The target is a DUF458 domain-containing protein from Thermotogales. The site spans helix, strand and loop, with hydrophobic side chains and accessible backbone bordered by acidic residues.

Target sequence: MDRKSYNLNDGGERFKFKNPEYGSLEYEEMMKLIRNFCLGSEENRLIIGTDSKDHGSFVLFTTVIVVHKVGKGGMYFYTTRKENIYYDMKSRIFKEAQLSIEMANFLMGSMEEEDMEMISGIEIHIDVGENGPTKELIRSVVGYVNGSGYEVRIKPDSFAASKVADKHTG

Starting binder, a 114-residue nanobody: QVQLVESGGGLVQAGGSLRLSCAASGSISTFFSVGWYRQAPGKQRELVAAIYVGNIIKYADSVKGRFTLSRDNAKNTVYLQMNSLKPEDTAVYYCNVKDGRSYWGQGTQVTVSS

Computed backbone of the complex, before any changes:
């Protein structure tokens, strides 16, 4: 009898996306919505960010994809991941950055050429800023994201990840 | 307003190598994509190789294993190393940058003789 439902592949499973209006979505369903949203626009950006909440014995991370259409606002999709590992503040910020980089890599590796053509840019938002307890981390986490090949925004210019992720991390 | 200057084309025998260069007027590390297309006479222009943000590199199937795309961010230059060249690689090669729009170079001729 084959073995299934064991969690060995949990971290390697494909992403399951959610949108408040359309519910749970597979990648192709999400991309269909993104294509429709981007029609008629010459400038569409992907903005990716991750936020987290400590629930004591686990941490819940929410990664958000915002599709931003200049002059029209945006739509977003999100996915959540539960981690049963202790994270101090520094480790948690770097894990958030890592998860955003992983999502960006997934999208860039998965999009067909036609999907690539509708996107004019991609950037990662990190919830660190000059005014707060994460100030000392700015240079290192920005360097981490830039070293992975992506533009990064921090507070106060970052907006999508913290607002959307807060709604969905519990 | 992105200007692209290609160099490195020429005539080479089958099995030989060439290295194409494309110097950009803007920082290539901030572009969404940078790469090379080619067009043979009477054919449609086709992607050869591109580097996208996140260090994602895509190659046409016909050149995988023979061509290598790389970049030097300090010089704002992208390179296409073309090895094991074949007569069907004969084409005009165009540098391309996408940063909200597509920008194209003038093209450089590559001719591979049998």
């Amino acid at each position: 009898m084959d073995r299934k439902s064991y969690n060995l592949n949990d971290g390697g499973e494909r992403f399951k996306f959610k949108n408040p209006e359309y519910g749970s979505l597979e990648y192709e369903e999400m991309m269909k919505l993104i294509r429709n949203f981007c029609l008629g626009s010459e400038e569409n950006r992907l903005i990716i960010g991750t936020d987290s909440k400590d629930h004591g014995s686990f941490v819940l991370f929410t990664t958000v994809i915002v599709v931003h259409k200049v002059g029209k606002g945006g739509m977003y999709f999100y996915t959540t991941r539960k981690e049963n590992i202790y994270y101090d503040m520094k480790s948690r910020i770097f894990k958030e950055a890592q998860l955003s980089i992983e999502m960006a890599n997934f999208l860039m590796g998965s999009m067909e050429e036609e999907d690539m053509e509708m996107i004019s840019g991609i950037e990662i938002h990190i919830d660190v800023g000059e005014n707060g307890p994460t100030k000392e981390l700015i240079r290192s986490v920005v360097g981490y994201v830039n070293g992975s090949g992506y533009e990064v925004r921090i507070k106060p210019d970052s907006f999508a990840a913290s607002k959307v992720a807060d709604k969905h991390t519990g | 307003q992105v200007q692209l200057v290609e160099s490195g084309g020429g005539l080479v025998q089958a099995g030989g190598s060439l290295r194409l260069s494309c110097a950009a007027s803007g920082s290539i590390s901030t572009f969404f994509s940078v790469g090379w297309y080619r067009q043979a006479p009477g054919k449609q222009r086709e992607l050869v190789a591109a580097i996208y943000v996140g260090n994602i590199i895509k190659y046409a199937d016909s050149v995988k294993g023979r061509f290598t795309l790389s970049r030097d961010n300090a010089k704002n230059t992208v390179y296409l190393q073309m090895n094991s060249l074949k007569p069907e690689d004969t084409a005009v090669y165009y540098c391309n940058v996408k940063d909200g729009r597509s920008y194209w170079g003038q093209g450089t001729q590559v001719t591979v003789s049998s």

Numbering runs sequentially along each chain, not by an antibody scheme. Initially, binder F32 in CDR1 and Y52, V53 and I56 in CDR2 gather around target M108. Every structure here is predicted, and every binding outcome is computed from those structures rather than measured.

## Round 1

What does F32->Q do to the binder's affinity for the target?

Prediction: Lowers it. Binder F32 rests against target M108, M116 and the I119–G121 loop. Glutamine leaves the binder without a reliable placement, suggesting that a polar amide cannot replace the ring on this largely nonpolar patch. The start remains the running best.

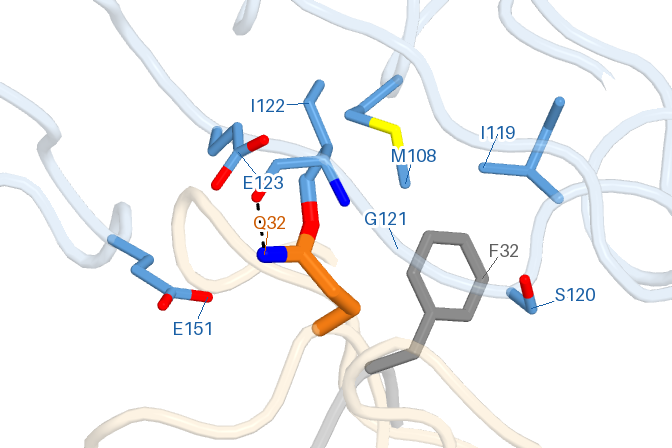
F32->Q near target M108 and I119–I122, with the old side chain gray, the new one orange and target residues blue. These views use one predicted model apiece and draw its polar contacts as dashes; the text goes by what most predictions agree on, which may be fewer bonds.

## Round 2

Would V53->S make the binder better?

Prediction: Probably, yes, by a wide margin. Valine contacts target M108, I122 and Y150, while serine keeps only Y150. Binder K58 and K98 gain hydrogen bonds to the backbone of target M111 and I119, respectively, so the smaller residue may let the whole binder settle better. This becomes the running best.

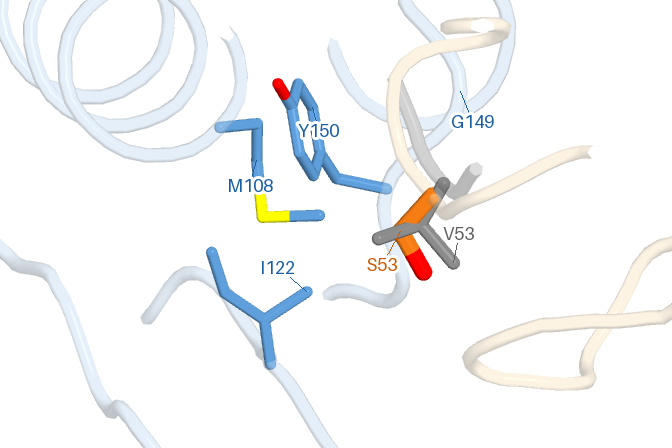
V53->S near target M108, I122 and Y150.

## Round 3

Does binding rise after S53->L/G54->S?

Prediction: No, it falls sharply. Both new residues merely graze the target around M108 and Y150. Binder G54's backbone hydrogen bond with target G149 disappears, as does binder K98's bond to target I119. A new salt bridge from binder R101 to target E43 does not compensate. Either swap could be crowding the turn, and neither is kept.

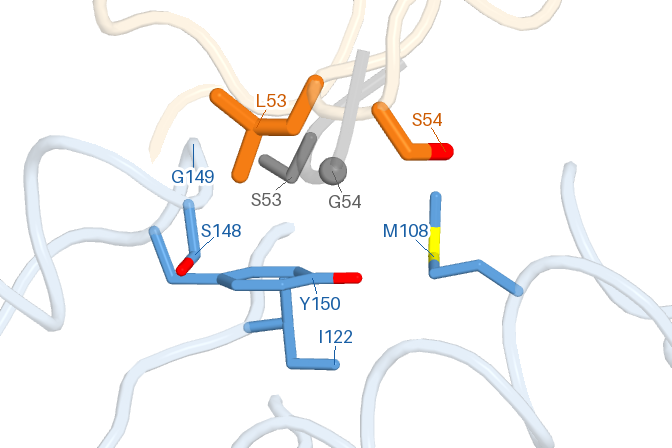
S53->L/G54->S near target M108, I122, G149 and Y150.

## Round 4

Should you prioritize I56->F when choosing which binders to make?

Prediction: Yes, prioritize it; binding rises. Isoleucine reaches only target M108, whereas phenylalanine also meets K4, N105 and G109. The broad ring probably buries more helix surface, helped by the absence of a side chain at target G109. The swap joins the running best.

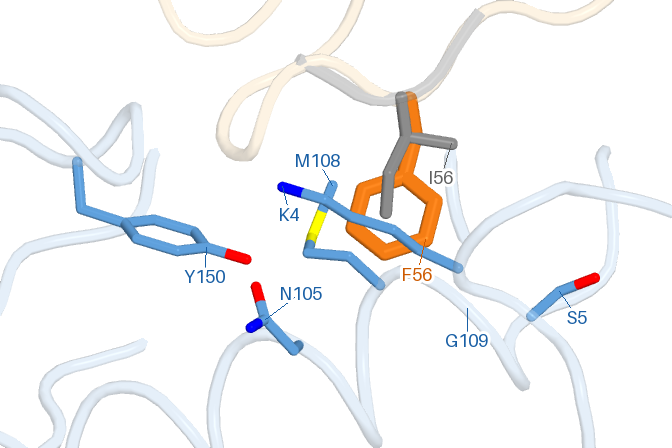
I56->F near target K4, N105, M108 and G109.

## Round 5

After K98->R, does the binder bind the target more or less avidly?

Prediction: Apparently neither; binding looks unchanged. Lysine hydrogen-bonds to the backbone of target E117 and I119. Arginine bonds to that of M116 and I119 and forms a salt bridge with E117, but gives up contact with S120. The trade seems even, and lysine stays.

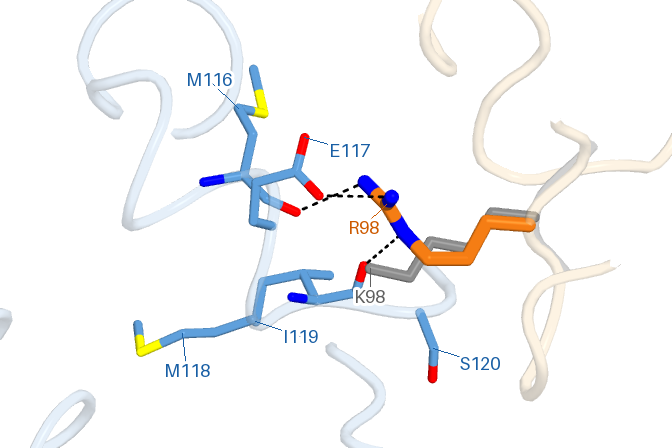
K98->R near target M116–S120.

## Round 6

Would you expect T30->M/K58->R to loosen the binder's hold?

Prediction: No, it tightens it. Like lysine, binder R58 lies against target M116, but it also pairs with E113 and hydrogen-bonds to the backbone of M108 and M111. Binder Y52 gains a bond to target E113, while the methionine only brushes target N146, Y150 and E151. Arginine's several hydrogen-bond donors plausibly suit this spot, though the swaps are not tested separately. Both carry forward.

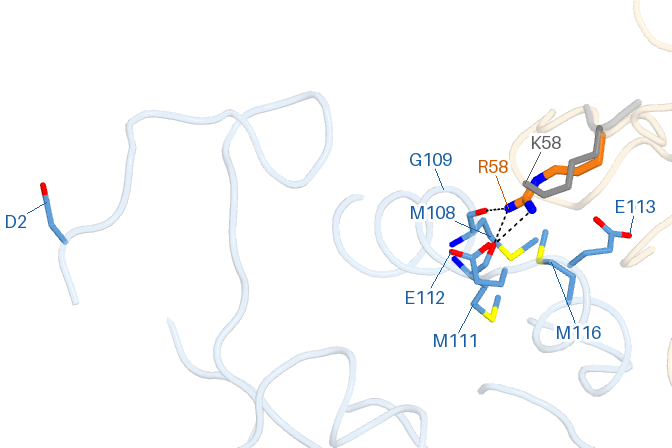
K58->R near target M108, M111, E113 and M116.

## Round 7

What does F56->I do to affinity?

Prediction: Lowers it. Returning to isoleucine gives up target N105 and G109, leaving only M108. This mirrors round 4 and supports the idea that covering the helix matters. Phenylalanine stays.

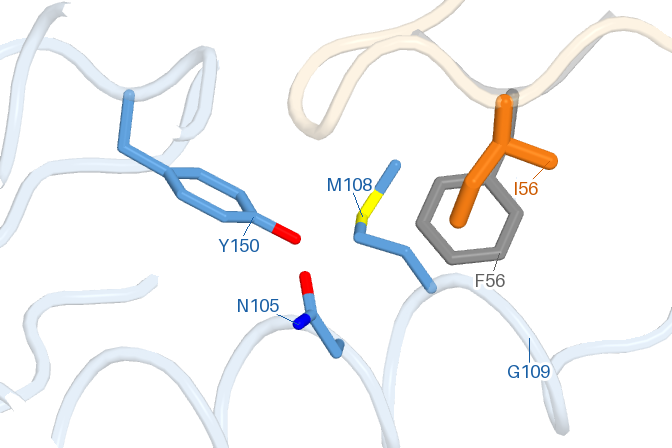
F56->I near target N105, M108 and G109.

## Round 8

Would M30->S/F56->I/R58->K/D99->R make the binder better?

Prediction: Probably not; it looks worse. Binder position 56 again covers less helix, and positions 52 and 58 lose their links to target E113. Position 30 only skims the target, and 99 loses its salt bridge with target R45. F56->I is harmful alone, but the others' shares are unknown. None is kept.

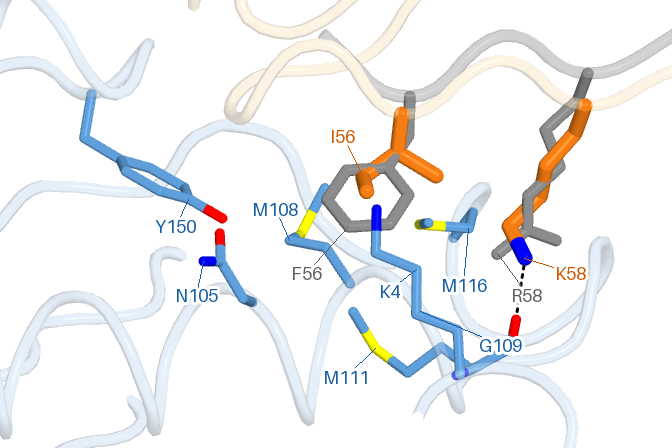
R58->K/F56->I near target N105, M108, M111 and M116.

## Round 9

Does binding rise after R101->T/S102->R?

Prediction: No, it stays flat. Binder position 101 loses a glancing contact with target E43, while the previously unengaged 102 gains salt bridges with target E42 and E117. Such pairs may gain little over contact with water. The running best stands.

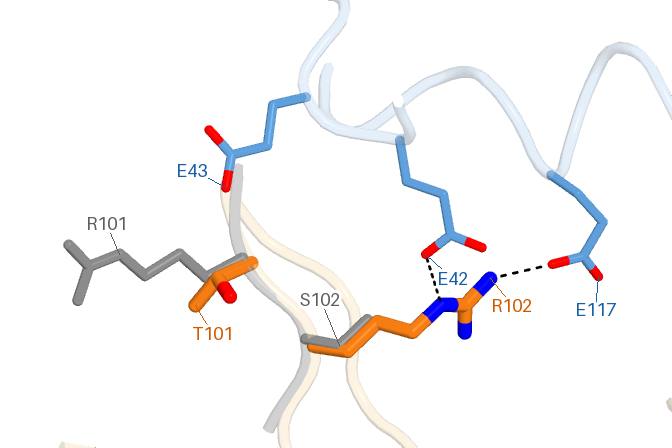
R101->T/S102->R near target E42, E43 and E117.

## Round 10

Should you prioritize K98->R now that the binder carries M30 and R58?

Prediction: No particular reason; binding is about the same. Arginine again moves a backbone hydrogen bond from target E117 to M116 and pairs with E117's side chain, this time retaining contact with S120. Either long, positive residue seems to serve, and lysine stays.

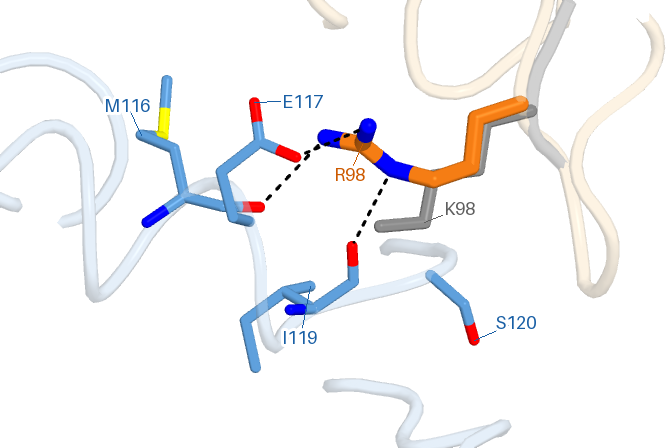
K98->R near target M116, E117, I119 and S120.

## Round 11

After S102->R alone, does the binder bind more or less avidly?

Prediction: Apparently neither. Serine has no lasting target contact, while arginine forms a salt bridge with target E117. Binder Y52 meanwhile loses its bond to target E113. As in round 9, an extra charge pair brings no evident net benefit, and the swap is dropped.

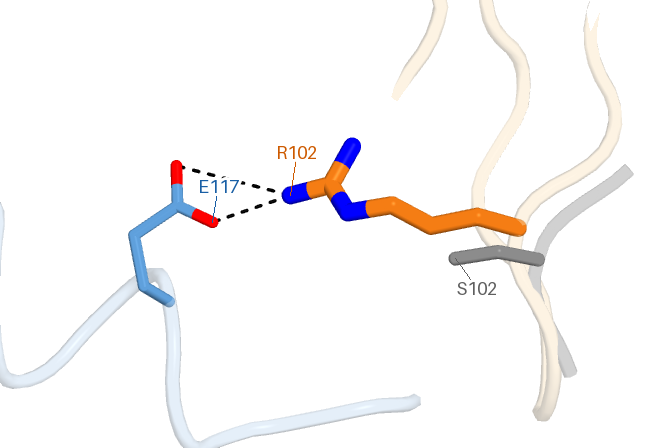
S102->R near target E117.

## Round 12

Would you expect S53->P to loosen the binder's hold?

Prediction: Yes, it loosens. Proline keeps contact with target Y150 and adds I122, but binder Y52 comes away from target M108. The rigid ring, bulkier than serine, may disturb how CDR2 sits. Serine stays.

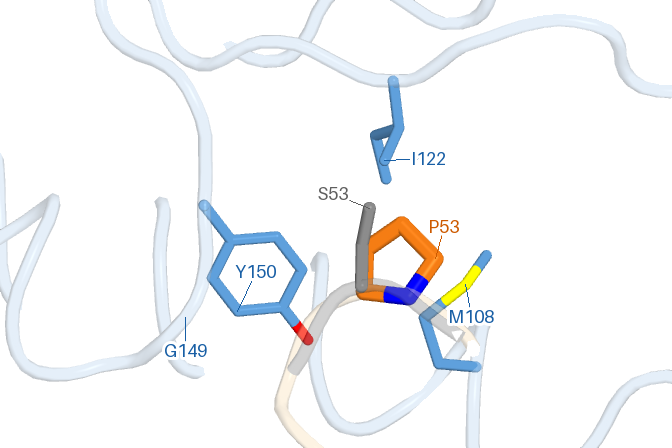
S53->P near target M108, I122 and Y150.

## Round 13

What does F32->N/Y52->W/S53->F/D99->N do to affinity?

Prediction: Lowers it greatly. The binder shifts, and its F53 takes over the target patch that F32 held, M108 and I119–I122. Binder W52 lacks tyrosine's contact with target M108, and binder N99 has no stable partner. Binder G54 also loses its backbone bond with target G149. Refilling the patch from another loop apparently cannot preserve the fit, though no single swap can be blamed. All are discarded.

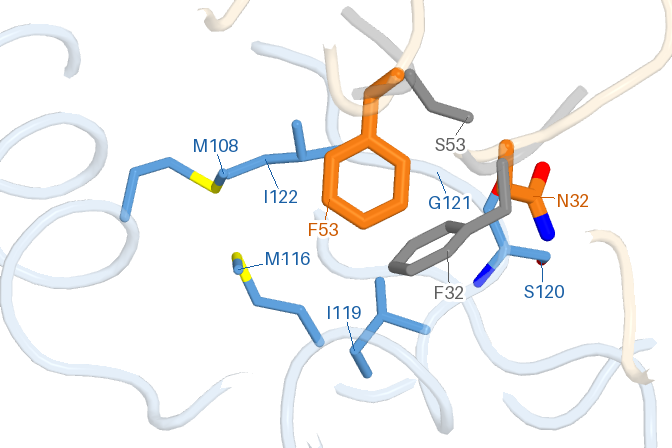
S53->F/F32->N near target M108, M116 and I119–I122, with the old binder laid onto the new pose.

## Round 14

Would Y52->K/S53->M/F56->L/G100->D make the binder better?

Prediction: Probably not; it looks far worse. Binder K52 and D100 gain salt bridges with target E113 and R45, respectively. However, position 52 leaves target M108, 56 leaves target N105 and G109, and 53 grows bulkier. Position 100 still hydrogen-bonds to target S120, but no longer backbone to backbone. Together, these changes suggest that charge pairs cannot make up for lost fit. The running best stands.

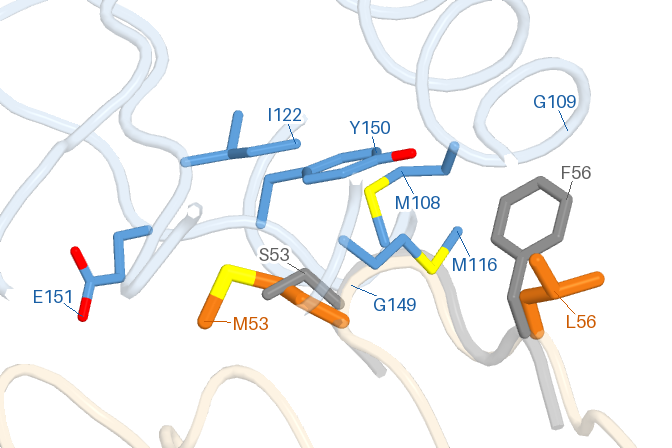
S53->M/F56->L near target M108, G109, I122 and Y150.

## Round 15

Does binding rise after S33->R/K98->R/D99->N/R101->T?

Prediction: Yes, it rises. Binder position 33, previously unengaged, forms a salt bridge with target E117. Binder N99 forfeits aspartate's bridge with target R45 but replaces a likely repulsion from target E151 with a hydrogen bond. Binder R98 bonds to the backbone of target E42 and E117, and T101 makes no lasting contact. Better charge matching is a plausible cause, but credit belongs to the set, especially as K98->R alone makes little difference. All four carry forward.

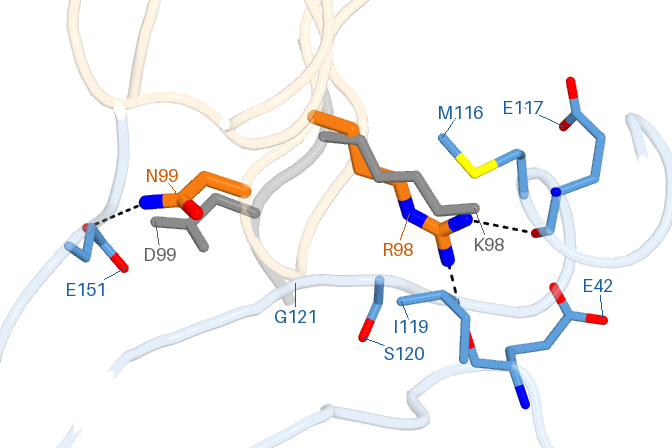
K98->R/D99->N near target E42, E117, S120 and E151.

## Round 16

Should you prioritize G54->W?

Prediction: No, deprioritize it; binding falls steeply. Glycine bonds backbone to backbone with target G149, and with tryptophan no dependable binding arrangement emerges. This close approach probably needs glycine's small size or its unusual backbone freedom. Glycine stays.

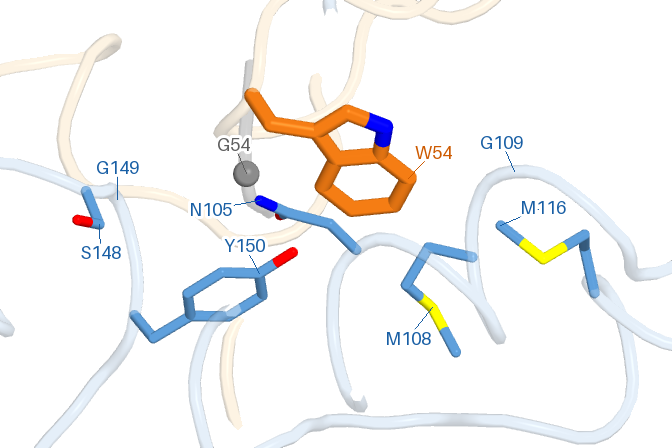
G54->W near target N105, M108, G149 and Y150.

## Round 17

After M30->S/G54->P/F56->I/R58->T, does the binder bind more or less avidly?

Prediction: Far less avidly, it seems. The new complex is too uncertain to read contacts from. In the running best, binder M30 and G54 engage the target around G149, while F56 and R58 hold the region around target M108. Disturbing both areas at once is probably too much, and proline also lacks a backbone hydrogen-bond donor. None is kept.

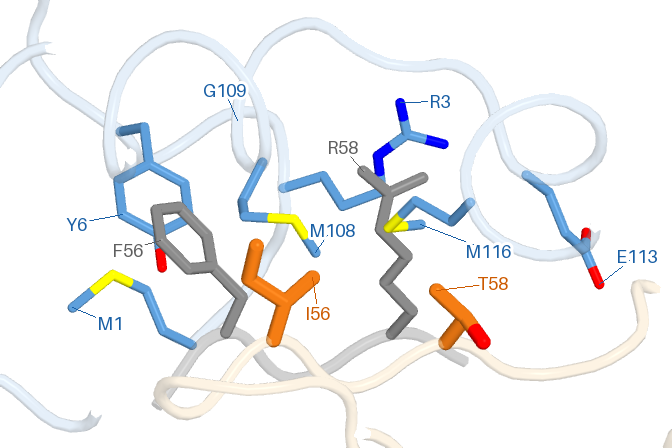
F56->I/R58->T near target Y6, M108, G109 and M116.

## What the target wants

The overall best is the round 15 design, predicted to bind far better than the start. It carries T30->M/S33->R/V53->S/I56->F/K58->R/K98->R/D99->N/R101->T.

Final sequence: QVQLVESGGGLVQAGGSLRLSCAASGSISMFFRVGWYRQAPGKQRELVAAIYSGNFIRYADSVKGRFTLSRDNAKNTVYLQMNSLKPEDTAVYYCNVRNGTSYWGQGTQVTVSS

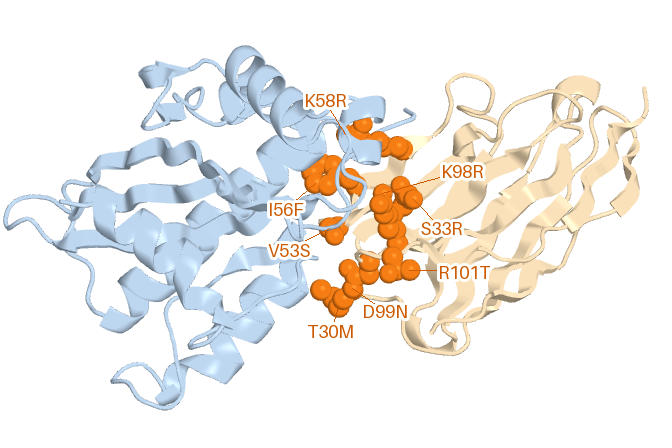
The final complex, with the target pale blue, the binder pale orange and side chains that differ from the start as orange spheres.

The predictions favor aromatic binder residues around target M108: F32 against target I119–I122, F56 across the helix, and Y52 beside target M116, though Y52 is never changed alone. They also favor a compact binder turn, with small S53 and with G54 bonded to target G149's backbone.

Around this core, the favored design suits an acidic rim. Binder R33 pairs with target E117, R58 and R98 donate hydrogen bonds to the target backbone, and neutral N99 meets target E151. Binder M30 lies against target Y150, and binder G100 bonds to target S120's backbone. Support for these choices comes from combined swaps, so it is less certain.

The predictions argue against removing the rings at binder 32 or 56 and against adding bulk or rigidity at 53 and 54. They give no reason to add salt bridges from 102.